# Fitting a nanobody to a DUF1795 domain-containing protein

A site built largely from beta strands poses two chemical problems at once. Its exposed backbone needs well-aligned hydrogen-bond partners, while the neighboring side chains, some greasy and some charged, need a surface of matching shape and polarity. Here a nanobody faces such a site on a DUF1795 domain-containing protein.

Target sequence: MSGATPTRRPPALTFQLPGRWLALDPRDGASAAVEVDAVTREVVGVADDAVLARRRIRDALERAVDAARDAEAHALFLCLEIVPDLATPAALTVHAPSGMRMSPAVGTSPDAVLGALLRSFETLEVDGVETAARLDGPRASMLRLERTYDETVVDADVTATATRFEADYWFAVPGSKQVVLASFTTPLGEIRHAMRNLFDSVALAASFANAQ

Starting nanobody: AVQLQASGGGFVQPGGSLRLSCAASGFTSSNYALGWFRQAPGKEREFVSAINWRDGTTYYADSVKGRFTISRDNSKNTVYLQMNSLRAEDTATYYCARLTFAGGYLAVFNNPGDVWGQGTQVTVSS

A model of the two together, with the target as the first chain:
């Protein structure tokens, strides 16, 4: 038995994600691989005639994990469906940027932290800053930046264009100059207003939990 | 399917104590947490506490920190919530839920029909 003191951890940002989501830790490749295998078997099954489908799903999930790791995400959640039998592709990555420094004069209130953050984003001309919005939920305050863009997919001689929607929610960590970024993305950009309403509802219901 | 059975609610006076328990079965993944949410009439469901099943890390909402203690019995796949110094605002239906962890962040896993159970009522009244 060990009486080791747990290391101090920043508060966890908790979500109530509607529907069914797969949670992955892109910084722990062994753990992510286990979850990818489990989901692949659950979604596609283990039958011999599903080998190619399992491989395609596994490859797609591994690509998502690699992209989240390259973006230095601390967590990745992948939406499999919002309601039964209706696939709703979306991803949530969570980031705790440790390299962001705020002036010593900035206080720790949400107004001070998010205000300083917005001014920095304006100075740096961060994409989406022109339509930045302040949101205040009952348990968290945040700054939302959003953007829509087209991506082109080329498969052999076929070119397809998909519109992607991204919404970044910068949460003020209670009692701290720290921020946490929750970034939602979806290829369903053509219904981006509905997707933003969904992401807003998740973000506004989020809360911080203290680790002990 | 995941099955969660919460029990231990009741009526208690302010300052009193209750212990809730939640037995879980049917999990196929090892990367999860078990925890408690509560919902008072006319209010949104809110997070109370959770424990990471692999490393034992515990999490608490600010409103219950220092008063509630979550613990587990690995051999029985059971989590307990010891609630001390109860207040009227703790009155709610308490639900046991599976949560998933990634990178120290929690998500409520909401599979229609198999995640939340019926909950157990806690009433704190003078």
């Amino acid at each position: 038995m060990s009486g080791a003191t747990p290391t101090r951890r920043p508060p966890a940002l908790t979500f109530q994600l509607p529907g069914r989501w797969l949670a992955l830790d892109p910084r722990d490749g062994a753990s992510a691989a286990v979850e990818v295998d489990a989901v692949t078997r659950e979604v596609v099954g283990v039958a011999d005639d599903a080998v190619l489908a399992r491989r395609r799903i596994r490859d797609a999930l591994e690509r998502a994990v690699d992209a989240a790791r390259d973006a230095e995400a601390h967590a990745l959640f992948l939406c499999l469906e919002i309601v039964p039998d209706l696939a709703t592709p979306a991803a949530l990555t969570v980031h705790a940027p440790s390299g962001m420094r705020m002036s010593p004069a900035v206080g720790t209130s949400p107004d001070a932290v998010l205000g300083a953050l917005l001014r920095s984003f304006e100075t740096l001309e961060v994409d989406g800053v022109e339509t930045a919005a302040r949101l205040d939920g009952p348990r968290a305050s945040m700054l939302r930046l959003e953007r829509t863009y087209d991506e082109t997919v080329v498969d052999a001689d076929v070119t397809a264009t998909a519109t992607r929607f991204e919404a970044d929610y910068w949460f003020a960590v209670p009692g701290s100059k720290q921020v946490v970024l929750a970034s939602f993305t979806t290829p369903l950009g053509e219904i981006r207003h509905a997707m933003r309403n969904l992401f807003d509802s998740v973000a506004l219901a989020a809360s911080f939990a203290n680790a002990q | 399917a995941v099955q969660l059975q919460a029990s231990g609610g009741g009526f208690v006076q302010p300052g009193g104590s209750l212990r809730l328990s939640c037995a879980a079965s049917g999990f196929t993944s090892s990367n999860y947490a078990l925890g408690w949410f509560r919902q008072a009439p006319g209010k949104e469901r809110e997070f109370v506490s959770a424990i990471n099943w692999r490393d034992g890390t515990t999490y608490y909402a600010d409103s219950v920190k220092g008063r509630f203690t979550i613990s587990r019995d690995n051999s029985k796949n059971t989590v307990y919530l010891q609630m001390n110094s109860l207040r009227a605002e703790d009155t709610a239906t308490y639900y046991c839920a599976r949560l998933t962890f990634a990178g120290g962040y929690l998500a409520v896993f909401n599979n229609p029909g198999d995640v939340w159970g019926q909950g157990t009522q806690v009433t704190v009244s003078s």

All structures and binding outcomes here are computer predictions, not measurements. Residues are numbered sequentially along each chain, without an antibody numbering scheme.

At the start, the binder's CDR3 loop pairs its backbone with target Phe15, while CDR2 and the adjoining framework lie along target Ala209 to Gln212. Each mutant is made from the running best and compared with it, beginning with this design.

## 1. G103R

Binder Gly103, in CDR3, only grazes target Asp25 and His74. What is the verdict on G103R: tighter, looser, or the same predicted binding?

Prediction: Probably looser. The mutant has no reliable placement on the target. Arginine could in principle pair with the aspartate, but this spot may need glycine's small size or backbone freedom.

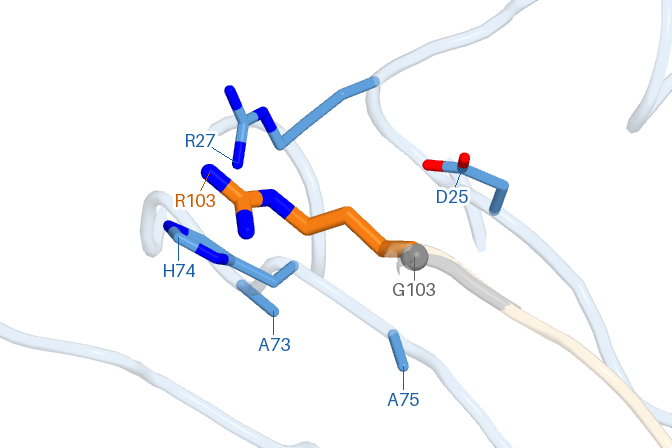
G103R laid onto the earlier pose near target Asp25, Arg27 and His74, with the old side chain gray, the new one orange and target residues blue. Only one of the repeated predictions is pictured each time, with dashes for its possible hydrogen bonds; only those that persist from model to model count as bonds in the text.

## 2. Y105F

Binder Tyr105, in CDR3, rests against target Ala12, Leu13, Ala75 and Val94. Should I expect Y105F to leave binding intact, or change it?

Prediction: Change it, for the worse. The modelled complex becomes uncertain. Phenylalanine lacks only the hydroxyl and would seem to suit these nonpolar neighbors, so the contacts do not explain the loss.

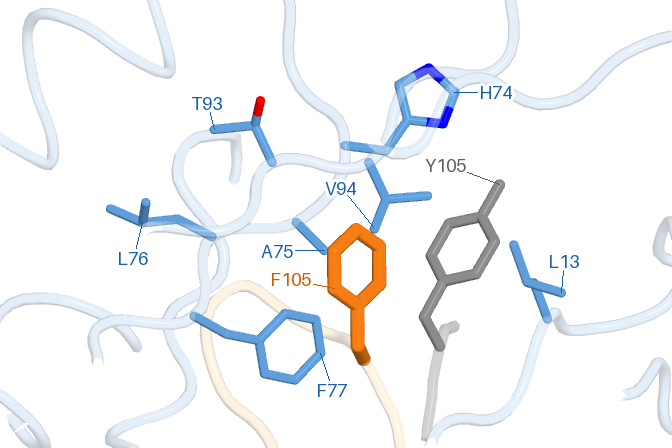
Y105F overlaid on the earlier pose, among target Leu13, His74, Ala75 and Val94.

## 3. A102W

The methyl group of binder Ala102, in CDR3, meets target Ala75 and Phe77. Does A102W hurt predicted binding?

Prediction: Yes, it hurts. No dependable bound arrangement emerges. Tryptophan is hydrophobic like this patch, but its double ring is probably too large for the available space.

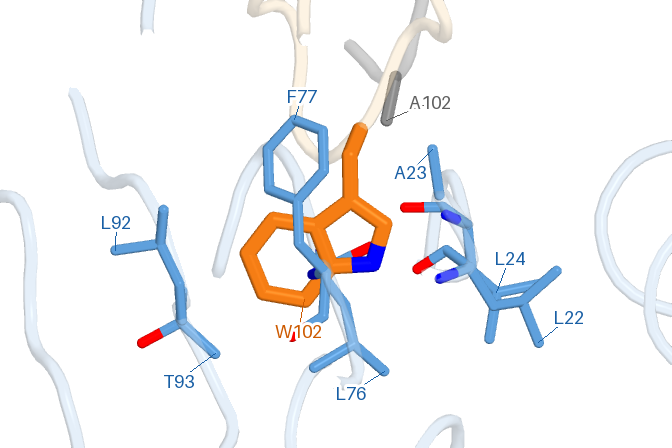
A102W set on the earlier pose, beside target Ala23, Leu24 and Phe77.

## 4. G103H

Histidine replaces binder Gly103, which lies just within reach of target Asp25 and His74. Is G103H expected to bind more tightly, more loosely, or the same?

Prediction: More loosely. Its contacts cannot be assigned with confidence. The imidazole ring may crowd the target or force CDR3 to bend differently.

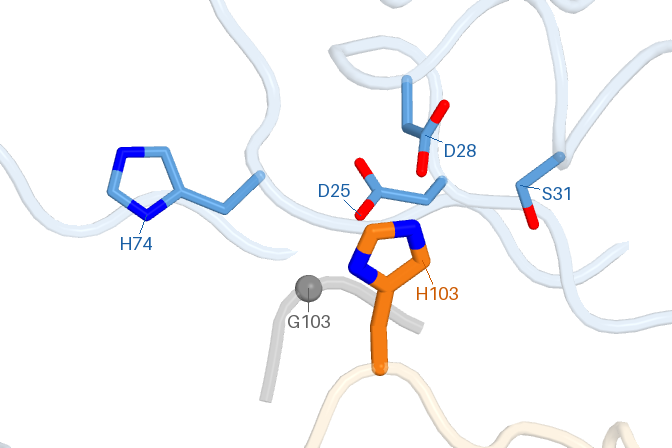
G103H on the earlier pose, with target Asp25, Asp28, Ser31 and His74.

## 5. L106Y

Binder Leu106, in CDR3, leans on target Thr14 and forms a backbone hydrogen bond with target Phe15. Should I expect L106Y to preserve binding, or alter it?

Prediction: Alter it, for the worse. The binder's position is no longer well defined. A long, rigid aromatic side chain may fit this strand less well than leucine and disturb the backbone pairing.

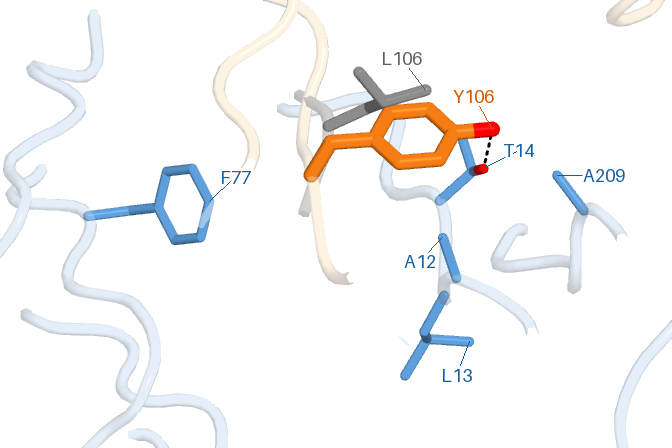
L106Y with target Ala12, Leu13, Thr14 and Ala209.

## 6. L106T

Threonine offers a shorter, partly polar side chain where binder Leu106 covers target Thr14. Does L106T weaken modelled binding?

Prediction: Yes, it does. No trustworthy complex results. Threonine generally suits strands, but that preference apparently cannot make up for leucine's reach and nonpolar surface.

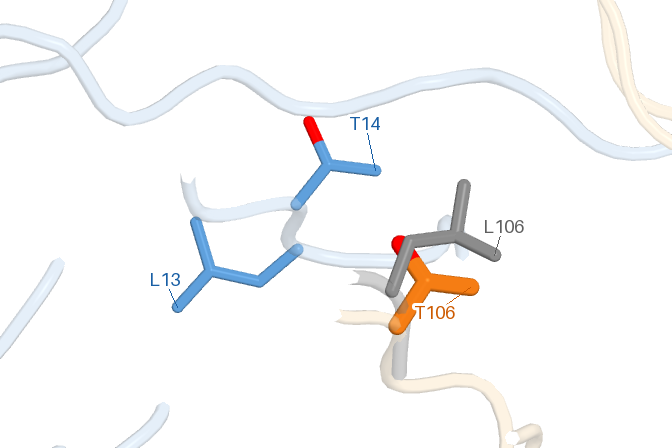
L106T beside target Leu13 and Thr14.

## 7. G103S

Serine adds a small polar side chain at binder Gly103, which skims target Asp25 and His74. What is the verdict on G103S: tighter, looser, or the same?

Prediction: Looser. The bound geometry is unresolved. Since even serine is disfavored, the loop may rely on backbone angles that only glycine adopts easily, or have no room for a side chain.

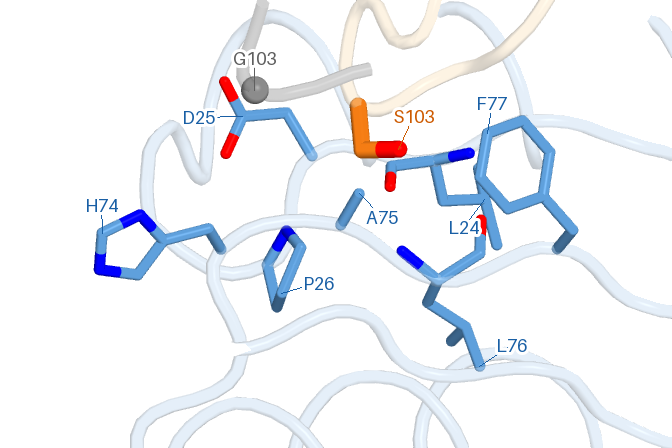
G103S superimposed on the earlier pose, near target Asp25, His74 and Ala75.

## 8. G103Y

Tyrosine brings a broad ring to binder Gly103, now in faint contact with target Asp25 and His74. Should I expect G103Y to leave binding intact, or change it?

Prediction: Change it, for the worse. The mutant cannot be placed convincingly. Arginine, histidine, serine and tyrosine differ widely in chemistry, which suggests that the shared problem is the loss of glycine.

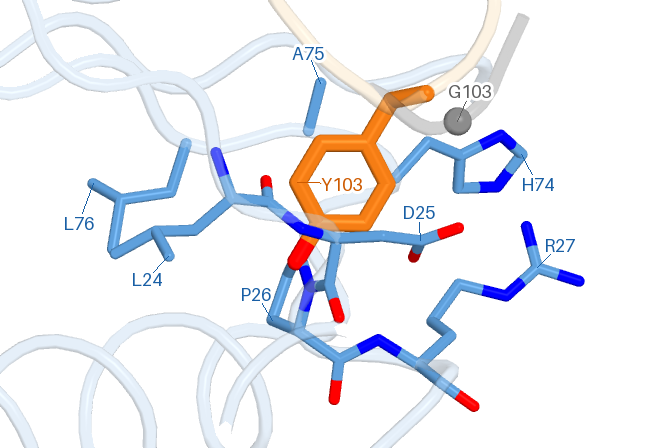
G103Y laid onto the earlier pose, near target Asp25, Pro26, Arg27 and His74.

## 9. L106Q

Glutamine puts a polar amide where binder Leu106 lies against target Thr14. Does L106Q hurt predicted binding?

Prediction: Yes, it hurts. The new contacts are uncertain. Glutamine has ample reach, so alongside the tyrosine and threonine results this points to a need for leucine's combination of shape and hydrophobicity.

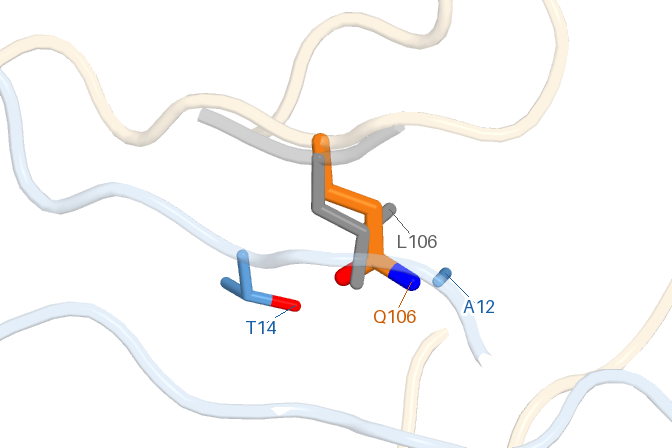
L106Q next to target Ala12 and Thr14.

## 10. Y59S

Binder Tyr59, in CDR2, hydrogen-bonds to target Arg9 and lies across target Ala12, Ala209 and Ala211. Is computed binding with Y59S tighter, looser, or the same?

Prediction: Looser. No clear binding mode is found. Serine keeps a hydroxyl but probably cannot cover the alanines as the ring does. The starting design remains the running best.

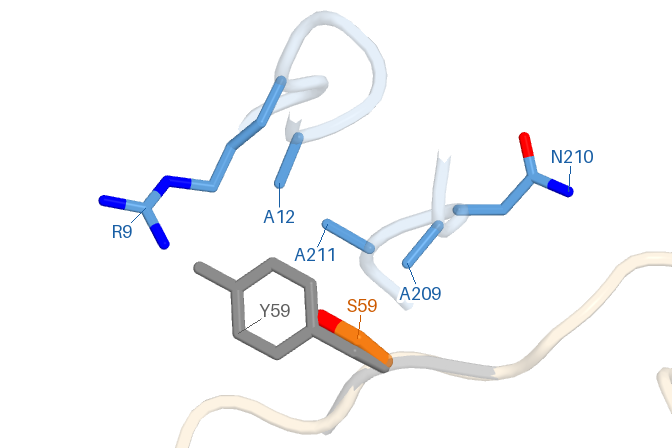
Y59S on the earlier pose, with target Arg9, Ala12, Ala209 and Ala211.

## 11. N31R

Binder Asn31, in CDR1, only brushes Ser31 and Glu35 on a target helix. Should I expect N31R to leave binding intact, or change it?

Prediction: Change it, greatly for the better. Binder Arg31 lies against target Glu35 and forms a salt bridge with it. Arginine's length and positive charge probably turn a marginal contact into an anchor.

Elsewhere, binder Phe109 meets target Phe77, and binder Tyr60 and Asn110 gain backbone hydrogen bonds to target Asn210 and Gly19, respectively. Binder Tyr59 loses its hydrogen bond to target Arg9. N31R is carried forward in the new running best.

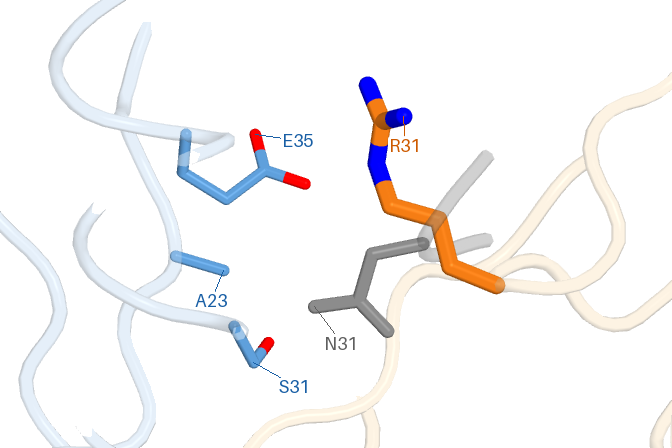
N31R with target Ala23, Ser31 and Glu35.

## 12. A107I

Binder Ala107, in CDR3, nestles against target Leu17 and Phe77. Does A107I hurt predicted binding?

Prediction: Yes, severely. The model yields no credible placement. This alanine sits between two residues that pair with the target's backbone, so a bulkier, branched side chain may pry the strands apart.

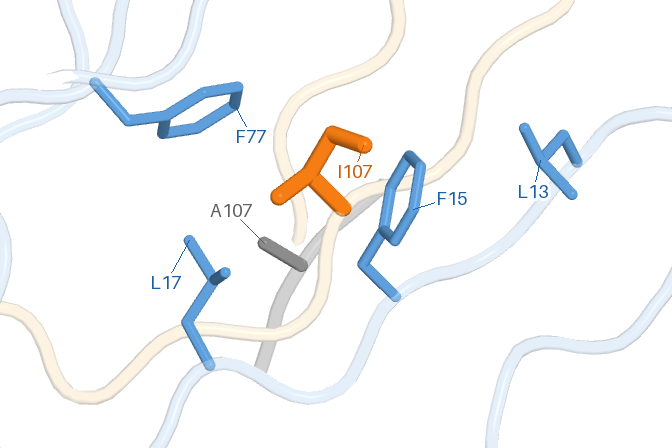
A107I among target Leu13, Phe15, Leu17 and Phe77.

## 13. V108T

In the running best, CDR3 residue Val108 makes backbone hydrogen bonds with target Phe15 and Leu17 and presses against target Gln16. What is the verdict on V108T: tighter, looser, or the same?

Prediction: Looser. Binder Thr108 keeps the backbone bonds but loses the packing against target Gln16. Threonine is nearly valine's shape, so the likely cost is the exchange of a nonpolar methyl for a hydroxyl.

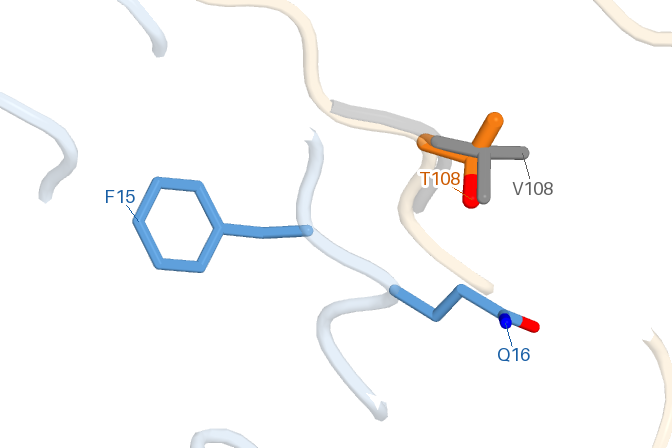
V108T beside target Phe15 and Gln16.

## 14. V108A

Alanine trims the branches from binder Val108, which contacts target Gln16 while pairing with the strand. Should I expect V108A to preserve binding, or alter it?

Prediction: Alter it, much for the worse. The complex is no longer reliably modelled. Valine's branching probably supplies packing and favors an extended backbone, which would explain why branched threonine costs less than alanine.

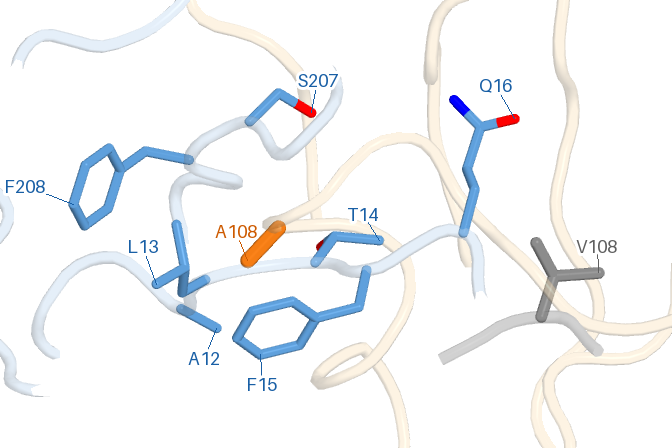
V108A overlaid on the earlier pose, near target Thr14, Phe15 and Gln16.

## 15. Y59G

Binder Tyr59 now rests on target Ala209 and Ala211, and glycine removes its side chain altogether. Does Y59G hurt modelled binding?

Prediction: Yes, by a large margin. The binder's orientation becomes uncertain. The running best already lacks the hydrogen bond to target Arg9, so lost ring packing is the likelier cause, as with serine. Glycine may also loosen the backbone.

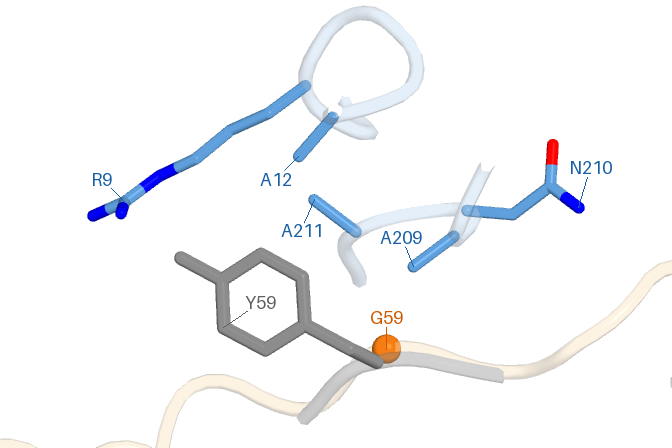
Y59G set on the earlier pose, with target Arg9, Ala12, Ala209 and Ala211.

## 16. T100E

Binder Thr100, in CDR3, sits against target Ala23, and glutamate brings extra length and a negative charge. Is predicted binding with T100E tighter, looser, or the same?

Prediction: Tighter. Binder Glu100 makes only glancing contact with target Ala23, while binder Ala107 gains packing against target Phe15. The loop may settle differently, but the glutamate has no evident charged partner, and the contacts do not clearly explain the gain. T100E joins N31R in the running best.

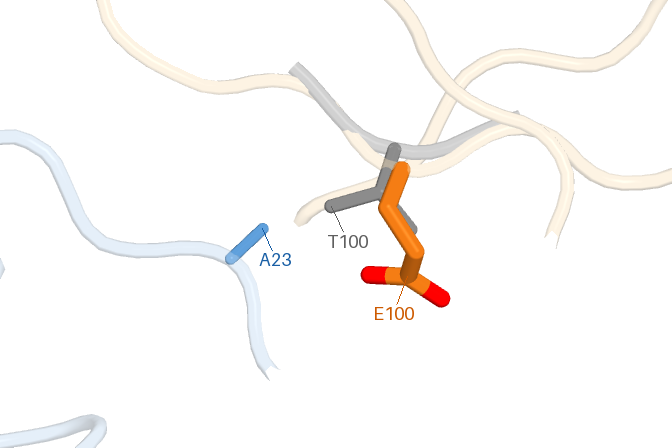
T100E next to target Ala23.

## 17. A102V

Binder Ala102 now touches target Ala23, Leu24, Ala75 and Phe77. Should I expect A102V to leave binding intact, or change it?

Prediction: Change it, for the better. Binder Val102 lies against target Asp25 and Ala75. A modest increase in bulk may fit where tryptophan seems too large, although that mutation is tested in the starting design.

The interface also shifts. Binder Thr57, Tyr59 and Glu100 gain packing against target Arg9, Ala12 and Ala23, respectively. Binder Asp62 loses its hydrogen bond to target Asn210, and binder Tyr105 loses contact with target Ala12 and Ala75. The benefit may therefore be partly indirect. A102V is kept.

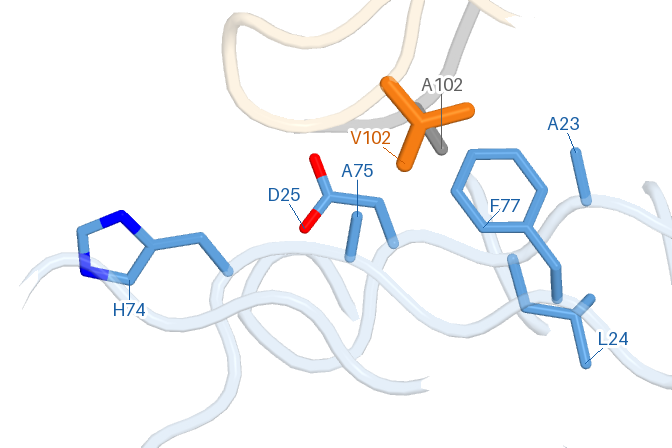
A102V among target Ala23, Leu24, Asp25, Ala75 and Phe77.

## What does this target want from a binder?

The best design overall carries N31R, T100E and A102V, and is predicted to bind far better than the start, with a confidently modelled interface.

Final nanobody: AVQLQASGGGFVQPGGSLRLSCAASGFTSSRYALGWFRQAPGKEREFVSAINWRDGTTYYADSVKGRFTISRDNSKNTVYLQMNSLRAEDTATYYCARLEFVGGYLAVFNNPGDVWGQGTQVTVSS

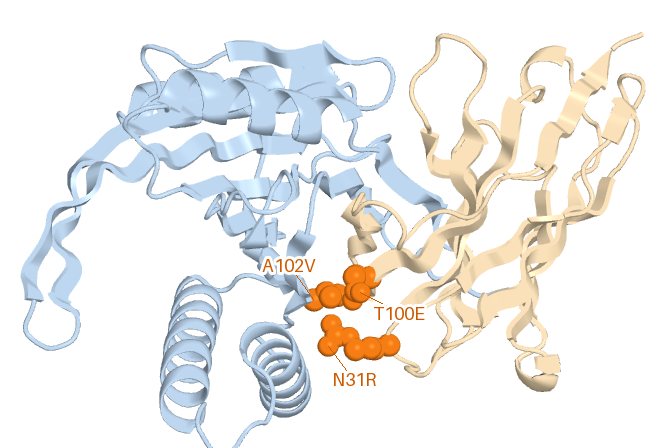
The whole final complex, with the target pale blue, the binder pale orange and side chains that differ from the start as orange spheres.

The predictions favor a CDR3 that pairs with the backbone of target Leu13, Phe15 and Leu17. Along that stretch, the binder does best with leucine at 106 over target Thr14, a small alanine at 107 against target Phe77, and a branched, nonpolar valine at 108 beside target Gln16. Tyrosines flank the pairing: binder Tyr59 covers target Ala12, Ala209 and Ala211, while binder Tyr105 meets target Leu13, His74, Val94 and Val180.

The largest predicted gain comes from a long, positive side chain at binder position 31, where arginine forms a salt bridge with target Glu35 and, in the final design, hydrogen-bonds to target Ser31. Valine at binder position 102 is also favored, as is glutamate at 100, for less clear reasons.

On the binder, the predictions argue against a large ring at 102, extra bulk at 107, polar or aromatic replacements at 106, a smaller or more polar residue at 108, and removing the ring of Tyr59 or the hydroxyl of Tyr105. They also favor keeping binder Gly103, even though it scarcely contacts the target.